The target was a UspA domain-containing protein from Frankiaceae.

Target sequence: MGEQRSHPRIVVGADGKAPSVAALRWAVPQAQATGAIIDIVTGWQVPATILVTRTYTEGDYMEDARRALERTVDEALVNVPAVHIEKYLVPERPALALTRTAEDADLLVVGGHGRDFPGMRLGSVASYCVRNAPCPVVVVRGTFTEAQTQPSMTGSPAAVH

Starting minibinder sequence: HHFEDYELFFVMRPHRDGGSYIVTPMNVLIDPDNEQIIPGQETYTVPSFDDALELMEEFEEEFDEALEELEEEEEEEQ

Modelled complex:
């Protein structure tokens, strides 16, 4: 029986793309309301085929993953109150990194395609997660927030000039 | 300076029967003055992953249509 006093944990994938940014944005208010820790995970690996050049090393793949994680955080958490996040670079395929990390989590959050891609199926990572995660998976399909549009630069002028 | 925030998300997991999926669509409207979650979601059991995807797509289309109608109504009120 797990301890009831432990903080809930929400796993979110960070690959620097819009679906993962949307997933992290969704997770923030959940963590604020519940006291959950957000585990931000970026899986990486050197491709199984040796088609990479000798000038692009394993360290370069890991650094690309780090930048993708940081980009996701930077885009999702602009002007957001502090939440407790943990960041993980995991040397595994993204789908396995997420589902393995989710073994100790209460929720796994993935982004789906938005309005720009009608009729598109879930991505391969999200599909794998729904099929294989050991906890419920939240698929975020649509959000619309004030932070995306800000018309205040033309706000009501004073009547005098 | 106030908008309505709109969310569509799905809580999903495999059913214990090993083939079906449990899907709960969540359509949330957030009041600009208060944060509210509008209840009224139903949980579906669908017989396959492809059926889960079709169910999600149906809700996404309805969600997108609703957003387009709200955007048009706001323009007409000006």
């Amino acid at each position: 029986m797990g301890e009831q006093r432990s903080h809930p944990r929400i796993v979110v994938g960070a690959d620097g793309k819009a679906p993962s940014v949307a997933a992290l944005r969704w997770a923030v208010p959940q963590a604020q309301a519940t006291g959950a820790i957000i585990d931000i995970v970026t899986g990486w690996q050197v491709p199984a085929t040796i088609l990479v050049t000798r000038t692009y090393t394993e360290g370069d793949y890991m650094e690309d993953a780090r930048r993708a994680l940081e980009r996701t955080v930077d885009e999702a958490l602009v002007n957001v109150p502090a939440v407790h996040i943990e960041k993980y670079l995991v040397p595994e395929r993204p789908a396995l990194a997420l589902t393995r990390t989710a073994e100790d989590a209460d929720l796994l959050v993935v982004g789906g395609h938005g309005r720009d891609f009608p009729g598109m199926r879930l991505g391969s990572v999200a599909s794998y997660c729904v099929r294989n995660a050991p906890c419920p998976v939240v698929v975020v399909r649509g959000t619309f927030t004030e932070a995306q549009t800000q018309p205040s630069m033309t706000g009501s002028p004073a009547a005098v000039h | 300076h106030h908008f309505e925030d709109y969310e569509l998300f799905f809580v999903m997991r495999p059913h214990r029967d090993g083939g079906s999926y449990i899907v709960t669509p969540m359509n949330v409207l957030i009041d600009p003055d208060n944060e509210q979650i509008i209840p009224g979601q139903e949980t579906y059991t669908v017989p396959s992953f492809d059926d889960a995807l079709e169910l999600m797509e149906e809700f996404e289309e309805e969600f997108d249509e609703a957003l387009e109608e709200l955007e048009e109504e706001e323009e007409e009120e000006q």

All structures and binding effects described here were predicted by computer rather than measured.

## Mutant 1: Y21E

Summary for Y21E: a large predicted setback. Y21, on the binder's second strand, had packed against V130 and R131 of a target helix, and the mutant could not be placed confidently on the target. Glutamate might pair with arginine, but it probably could not replace the ring's nonpolar surface. The starting design remained the current lead.

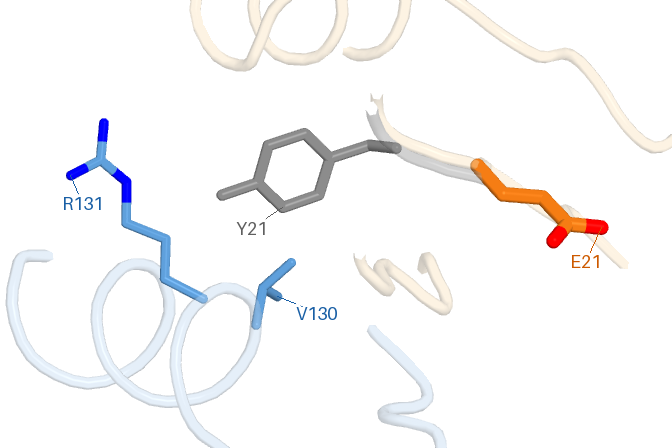
Y21E, overlaid on the earlier pose, with the old side chain in gray, the new in orange and target V130 and R131 in blue. In every panel, a dashed line is a polar contact in that particular model; the description keeps to bonds found in a majority of the models.

## Mutant 2: F3Y

As a variant of the current lead, F3Y was predicted to be about equally effective and was not kept. Binder loop residue F3 had rested against target E146, whereas tyrosine found no stable partner, so that contact seemed to matter little.

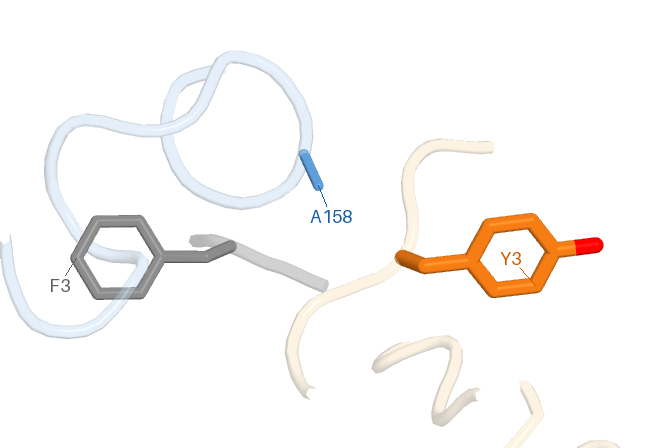
F3Y near target A158, with the old binder overlaid on the new pose.

## Mutant 3: E4V/F9W/M12F

E4V/F9W/M12F was evaluated and predicted to bind more strongly, becoming the current lead. All three positions lay in the binder's first strand. V4, like the glutamate before it, only grazed the target. W9 retained the packing against target W26, V138 and V140, while F12 retained that against V130 and V139 and the backbone hydrogen bond to V137. Elsewhere, binder Y6 gained target G142, and binder M56 lost V139. Larger rings may have filled the hydrophobic surfaces better, but no substitution was tested alone.

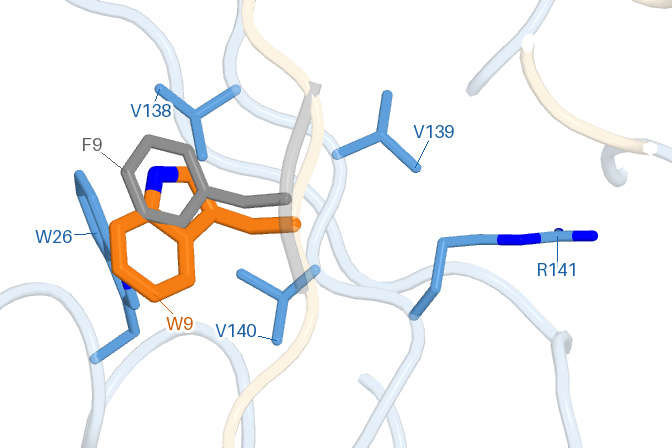
F9W with target W26 and V138 through R141.

## Mutant 4: F10V/F12W/D50H

Summary for F10V/F12W/D50H: a large predicted setback, so it was discarded. No reliable complex emerged. Binder F10 had packed on target R141 and F12 on V130 and V139, while D50, in the binder's helix, had no steady partner. Shrinking one ring or enlarging the other could have spoiled the strand's fit, but the effects could not be separated.

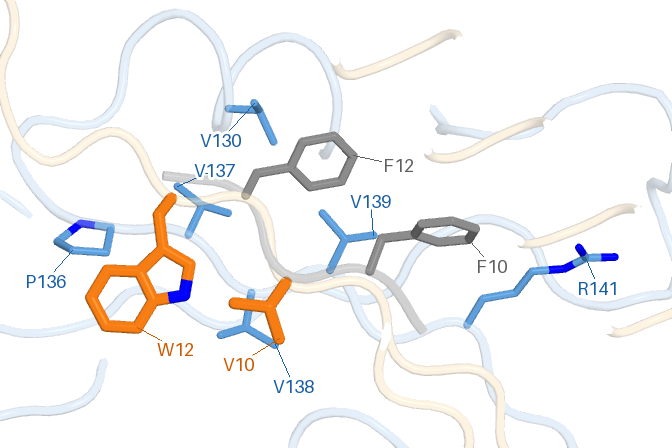
F12W and F10V with target V130, P136 through V139, and R141.

## Mutant 5: Y6V

As a variant of the current lead, Y6V was a weaker binder in the prediction and was dropped. Y6, in the binder's first strand, had packed on target R115 and G142. Valine kept the backbone hydrogen bond to target F144 and packed against that residue instead, in a shifted pose. The lost contacts did not by themselves establish a cause.

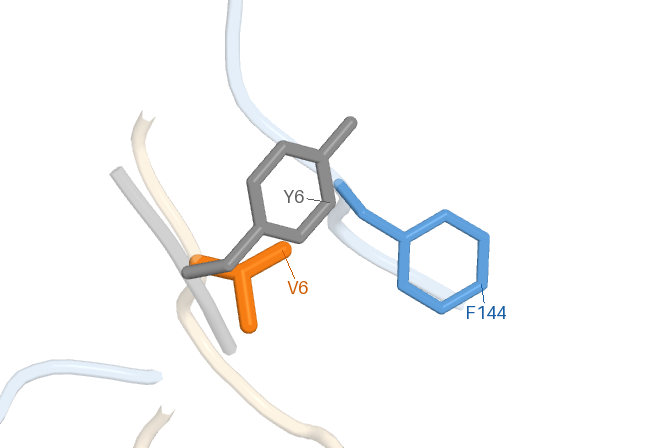
Y6V beside target F144, with the old binder overlaid on the new pose.

## Mutant 6: V4M

V4M was evaluated and predicted to bind about as strongly as the current lead, which stayed. Binder V4 had merely brushed target T145 and E146, and methionine made no lasting contact, as suited a peripheral position.

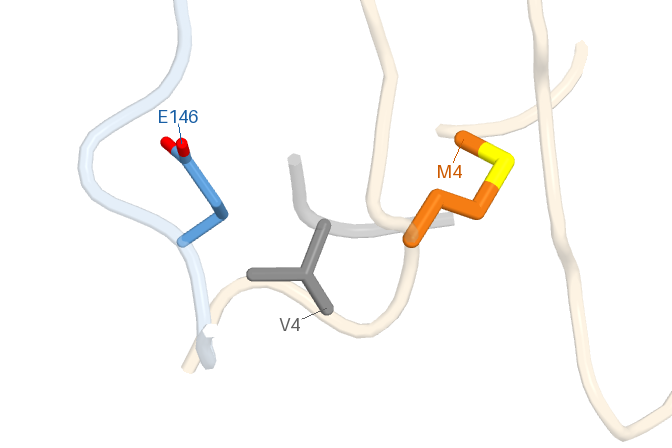
V4M near target E146.

## Mutant 7: F49M

Summary for F49M: a neutral change in the prediction, not carried forward. In the binder's helix, methionine kept the contacts with target V130 and R131 but lost S127. As the pose shifted, binder D50 gained a salt bridge to target R131 while binder D64 lost one to R115, and nearby hydrophobic contacts were exchanged. Gains and losses may have balanced.

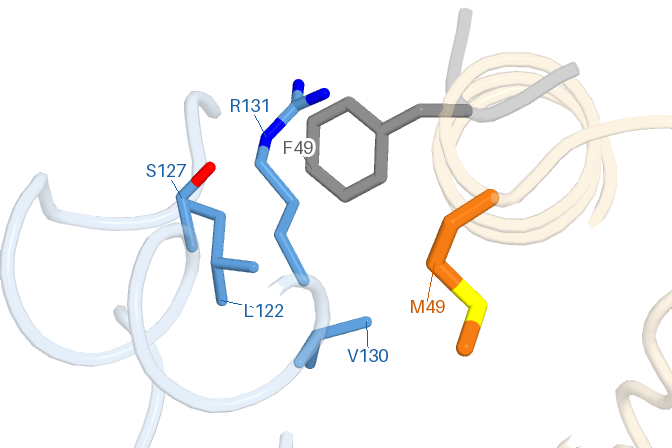
F49M with target L122, S127, V130 and R131.

## Mutant 8: E57D

As a variant of the current lead, E57D was expected to be about equally effective and was not adopted. This position in the binder's helix formed a salt bridge with target R121 before and after, so the shorter acid evidently still reached.

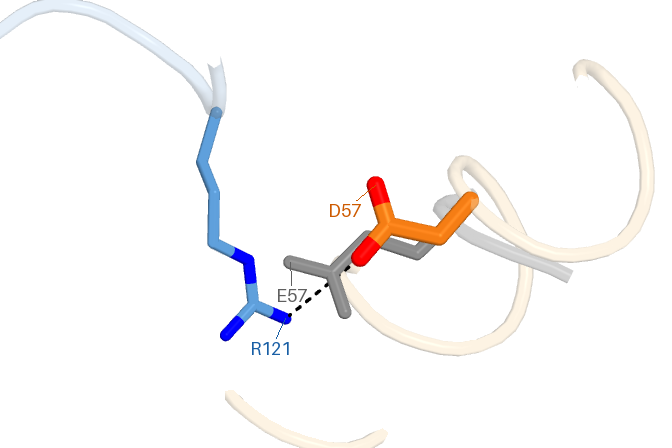
E57D with target R121.

## Mutant 9: L53E

L53E was evaluated, and its predicted binding roughly matched that of the current lead, which was retained. L53, in the binder's helix, had packed on target L122. Glutamate instead lay against target R121, formed a salt bridge with it and hydrogen-bonded to the L122 backbone. In the shifted pose, binder F49 took over packing on L122. These new interactions plausibly made up for the leucine.

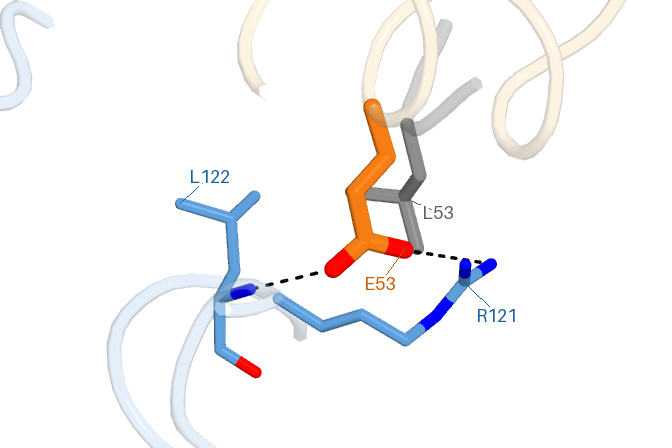
L53E with target R121 and L122.

## Mutant 10: Y6N

Summary for Y6N: a neutral predicted change, not kept. Asparagine held none of the tyrosine's contacts with target R115, G142 and F144. The pose moved, bringing binder F49 onto target L122 and binder F63 onto T143, which may have compensated. A ring at position 6 was therefore not indispensable.

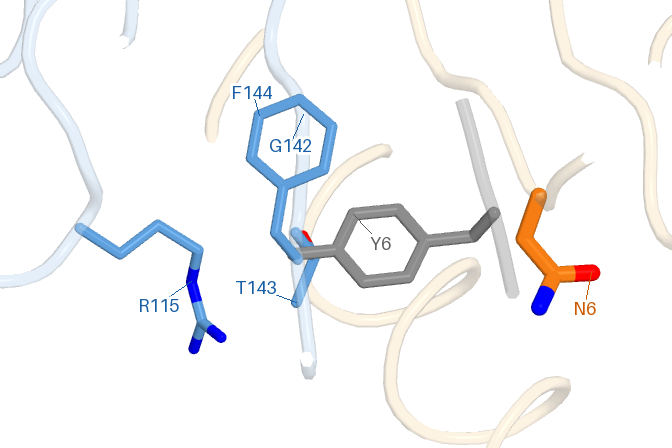
Y6N with target R115, G142, T143 and F144.

## Mutant 11: L53Y

As a variant of the current lead, L53Y was predicted to be a weaker binder and was rejected. Tyrosine touched target R121 as well as L122, and the pose shifted. Since leucine and glutamate were both tolerated here, the rigid ring may have been too bulky despite its added contact.

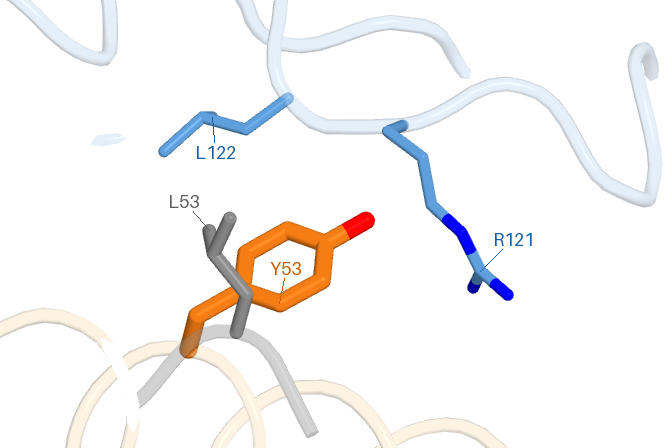
L53Y with target R121 and L122.

## Mutant 12: Y6Q

Y6Q was evaluated and predicted to bind more weakly than the current lead, so it was set aside. In a shifted pose, glutamine traded the contacts with target R115, G142 and F144 for a hydrogen bond to T145. Asparagine had lost the same contacts without penalty, so the ring's removal alone did not explain the result.

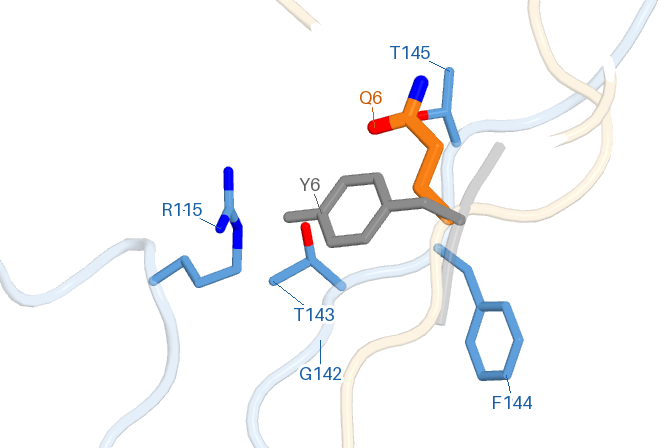
Y6Q with target R115 and G142 through T145.

## Mutant 13: L8A/L53G/E60F

Summary for L8A/L53G/E60F: a large predicted setback, not carried forward. In the binder's first strand, A8 kept the backbone hydrogen bond to target R141 but lost the packing on it and the bond to G142. In the helix, G53 lost target L122, and F60 still touched R141 but could not form a salt bridge. The pose shifted, and binder F10 and M56 also left R141, although binder D64 now paired with it. Poorer packing around this arginine was a plausible cause, as was glycine's tendency to destabilize helices.

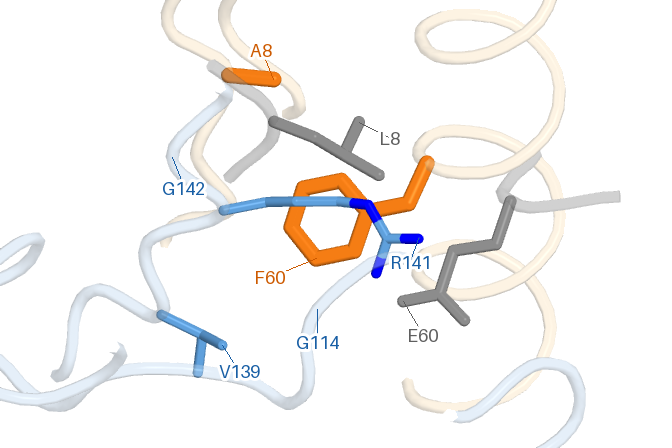
L8A and E60F with target G114, V139, R141 and G142.

## Mutant 14: F12V

As a variant of the current lead, F12V was a far weaker binder in the prediction and was discarded. Valine kept the backbone hydrogen bond to target V137 and the contact with V130, but no longer reached V139. The pose shifted, separating binder Y6 from target G142 and binder M56 from R141. Methionine and phenylalanine had both spanned V130 and V139, suggesting that this site needed a longer hydrophobic side chain.

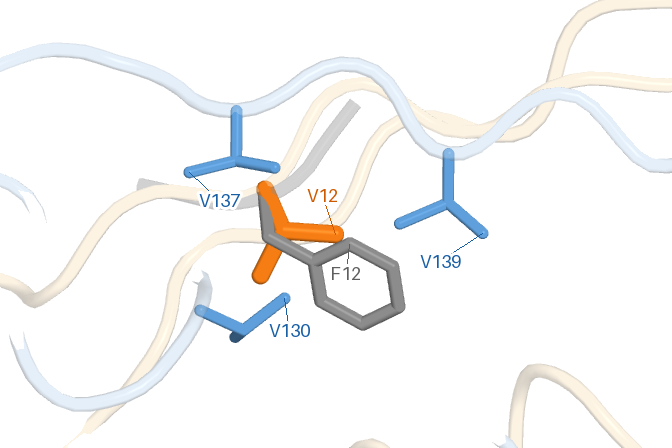
F12V with target V130, V137 and V139.

## Mutant 15: E7L

E7L was evaluated and predicted to bind about as well as the current lead, which stood. E7, in the binder's first strand, had packed on target F144, while leucine only skimmed Q148. In the shifted pose, binder V11 gained target V138, but binder L8 lost its backbone bond to G142 and M56 lost R141. Hydrophobicity alone apparently offered little here.

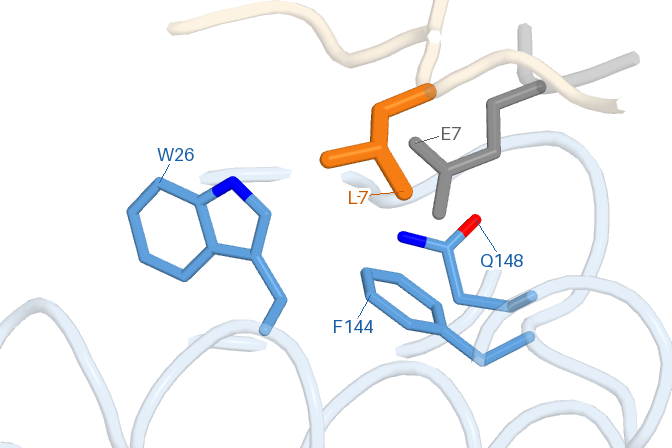
E7L with target W26, F144 and Q148.

## Mutant 16: E7P/I30M/E60F

Summary for E7P/I30M/E60F: a large predicted setback, and it was dropped. The modelled complex was too uncertain for contacts to be read. Proline lacks a backbone NH and may have distorted the binder's first strand, while F60 removed the charge that had paired with target R141. Binder I30 had made no steady contact. E60F was never tested alone, so its share in this result and that of mutant 13 remained unknown.

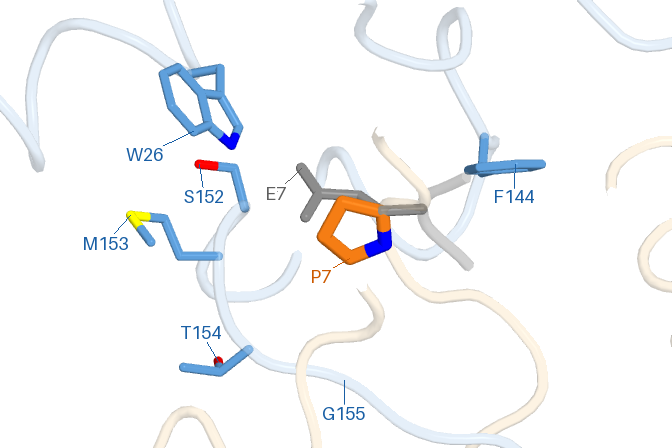
E7P with target W26, F144 and S152 through G155.

## Mutant 17: I30F

As a variant of the current lead, I30F was predicted to be about equally effective and was not kept. Neither side chain at this position in the binder's second strand engaged the target consistently.

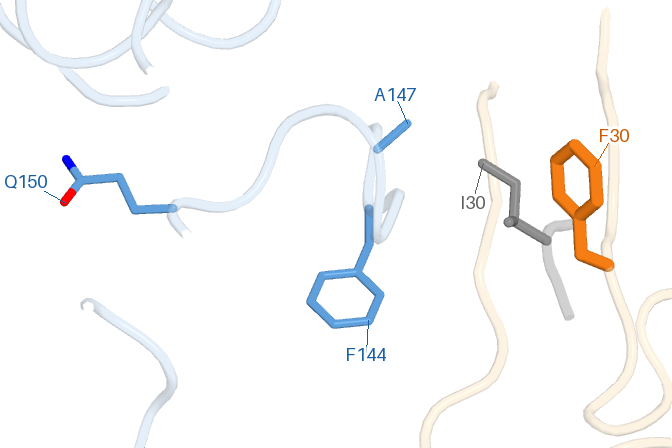
I30F with target F144, A147 and Q150.

## Mutant 18: E7W

E7W was evaluated and predicted to bind more strongly, becoming the current lead. Where glutamate had packed only on target F144, tryptophan lay against A22, R25 and W26 of a target helix, along with V140 and T143. The pose shifted, binder F3 settled on target F144, and binder D5 gained hydrogen bonds to T143 and the F144 backbone. The broad indole ring probably covered a surface that leucine had not reached.

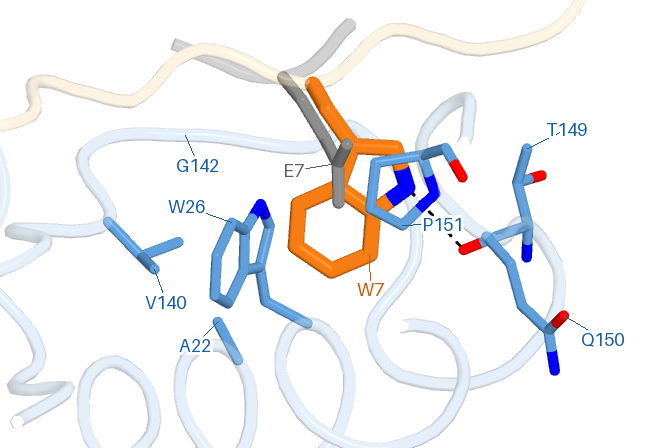
E7W with target residues including A22, W26, V140 and G142.

## What the predictions favored

The best design carried E4V/E7W/F9W/M12F. It was predicted to bind far better than the starting design, with a confidently modelled interface.

Final sequence: HHFVDYWLWFVFRPHRDGGSYIVTPMNVLIDPDNEQIIPGQETYTVPSFDDALELMEEFEEEFDEALEELEEEEEEEQ

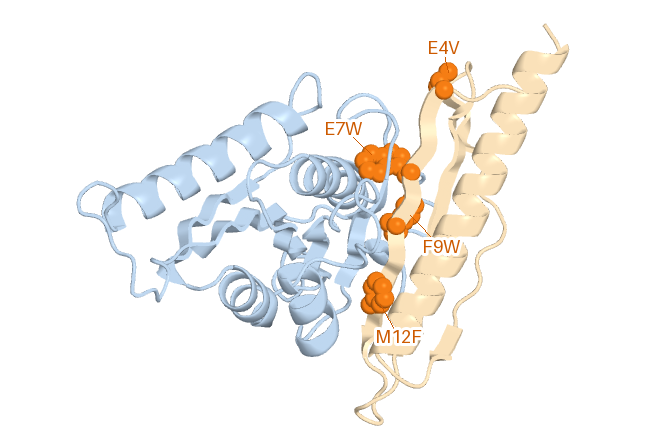
The final complex, with the target in pale blue, the binder in pale orange and side chains that differ from the start as orange spheres.

The predictions favored a binder strand paired with the target's strand, through backbone hydrogen bonds from binder L8, F10 and F12 to target V137, V139, R141 and G142. Large hydrophobic side chains suited this strand: tryptophans at 7 and 9 against target W26 and V140, and phenylalanine at 12 across V130 and V139. Binder Y21 and either phenylalanine or methionine at 49 also packed near target V130.

The binder's helix met the target's arginines with acids, pairing glutamate or aspartate at 57 with R121, E60 with R141 and D64 with R115. Position 53 accepted leucine or glutamate, position 6 tyrosine or asparagine, and positions 3, 4 and 30 were indifferent to the changes tried.

The predictions argued against glutamate at 21, valine at 12, tyrosine at 53, and valine or glutamine at 6. Less certainly, because these came only in combinations, they discouraged proline in the pairing strand, glycine in the helix, tryptophan at 12, and removing the bulk at 8 and 10 or the charge at 60 that surrounded target R141.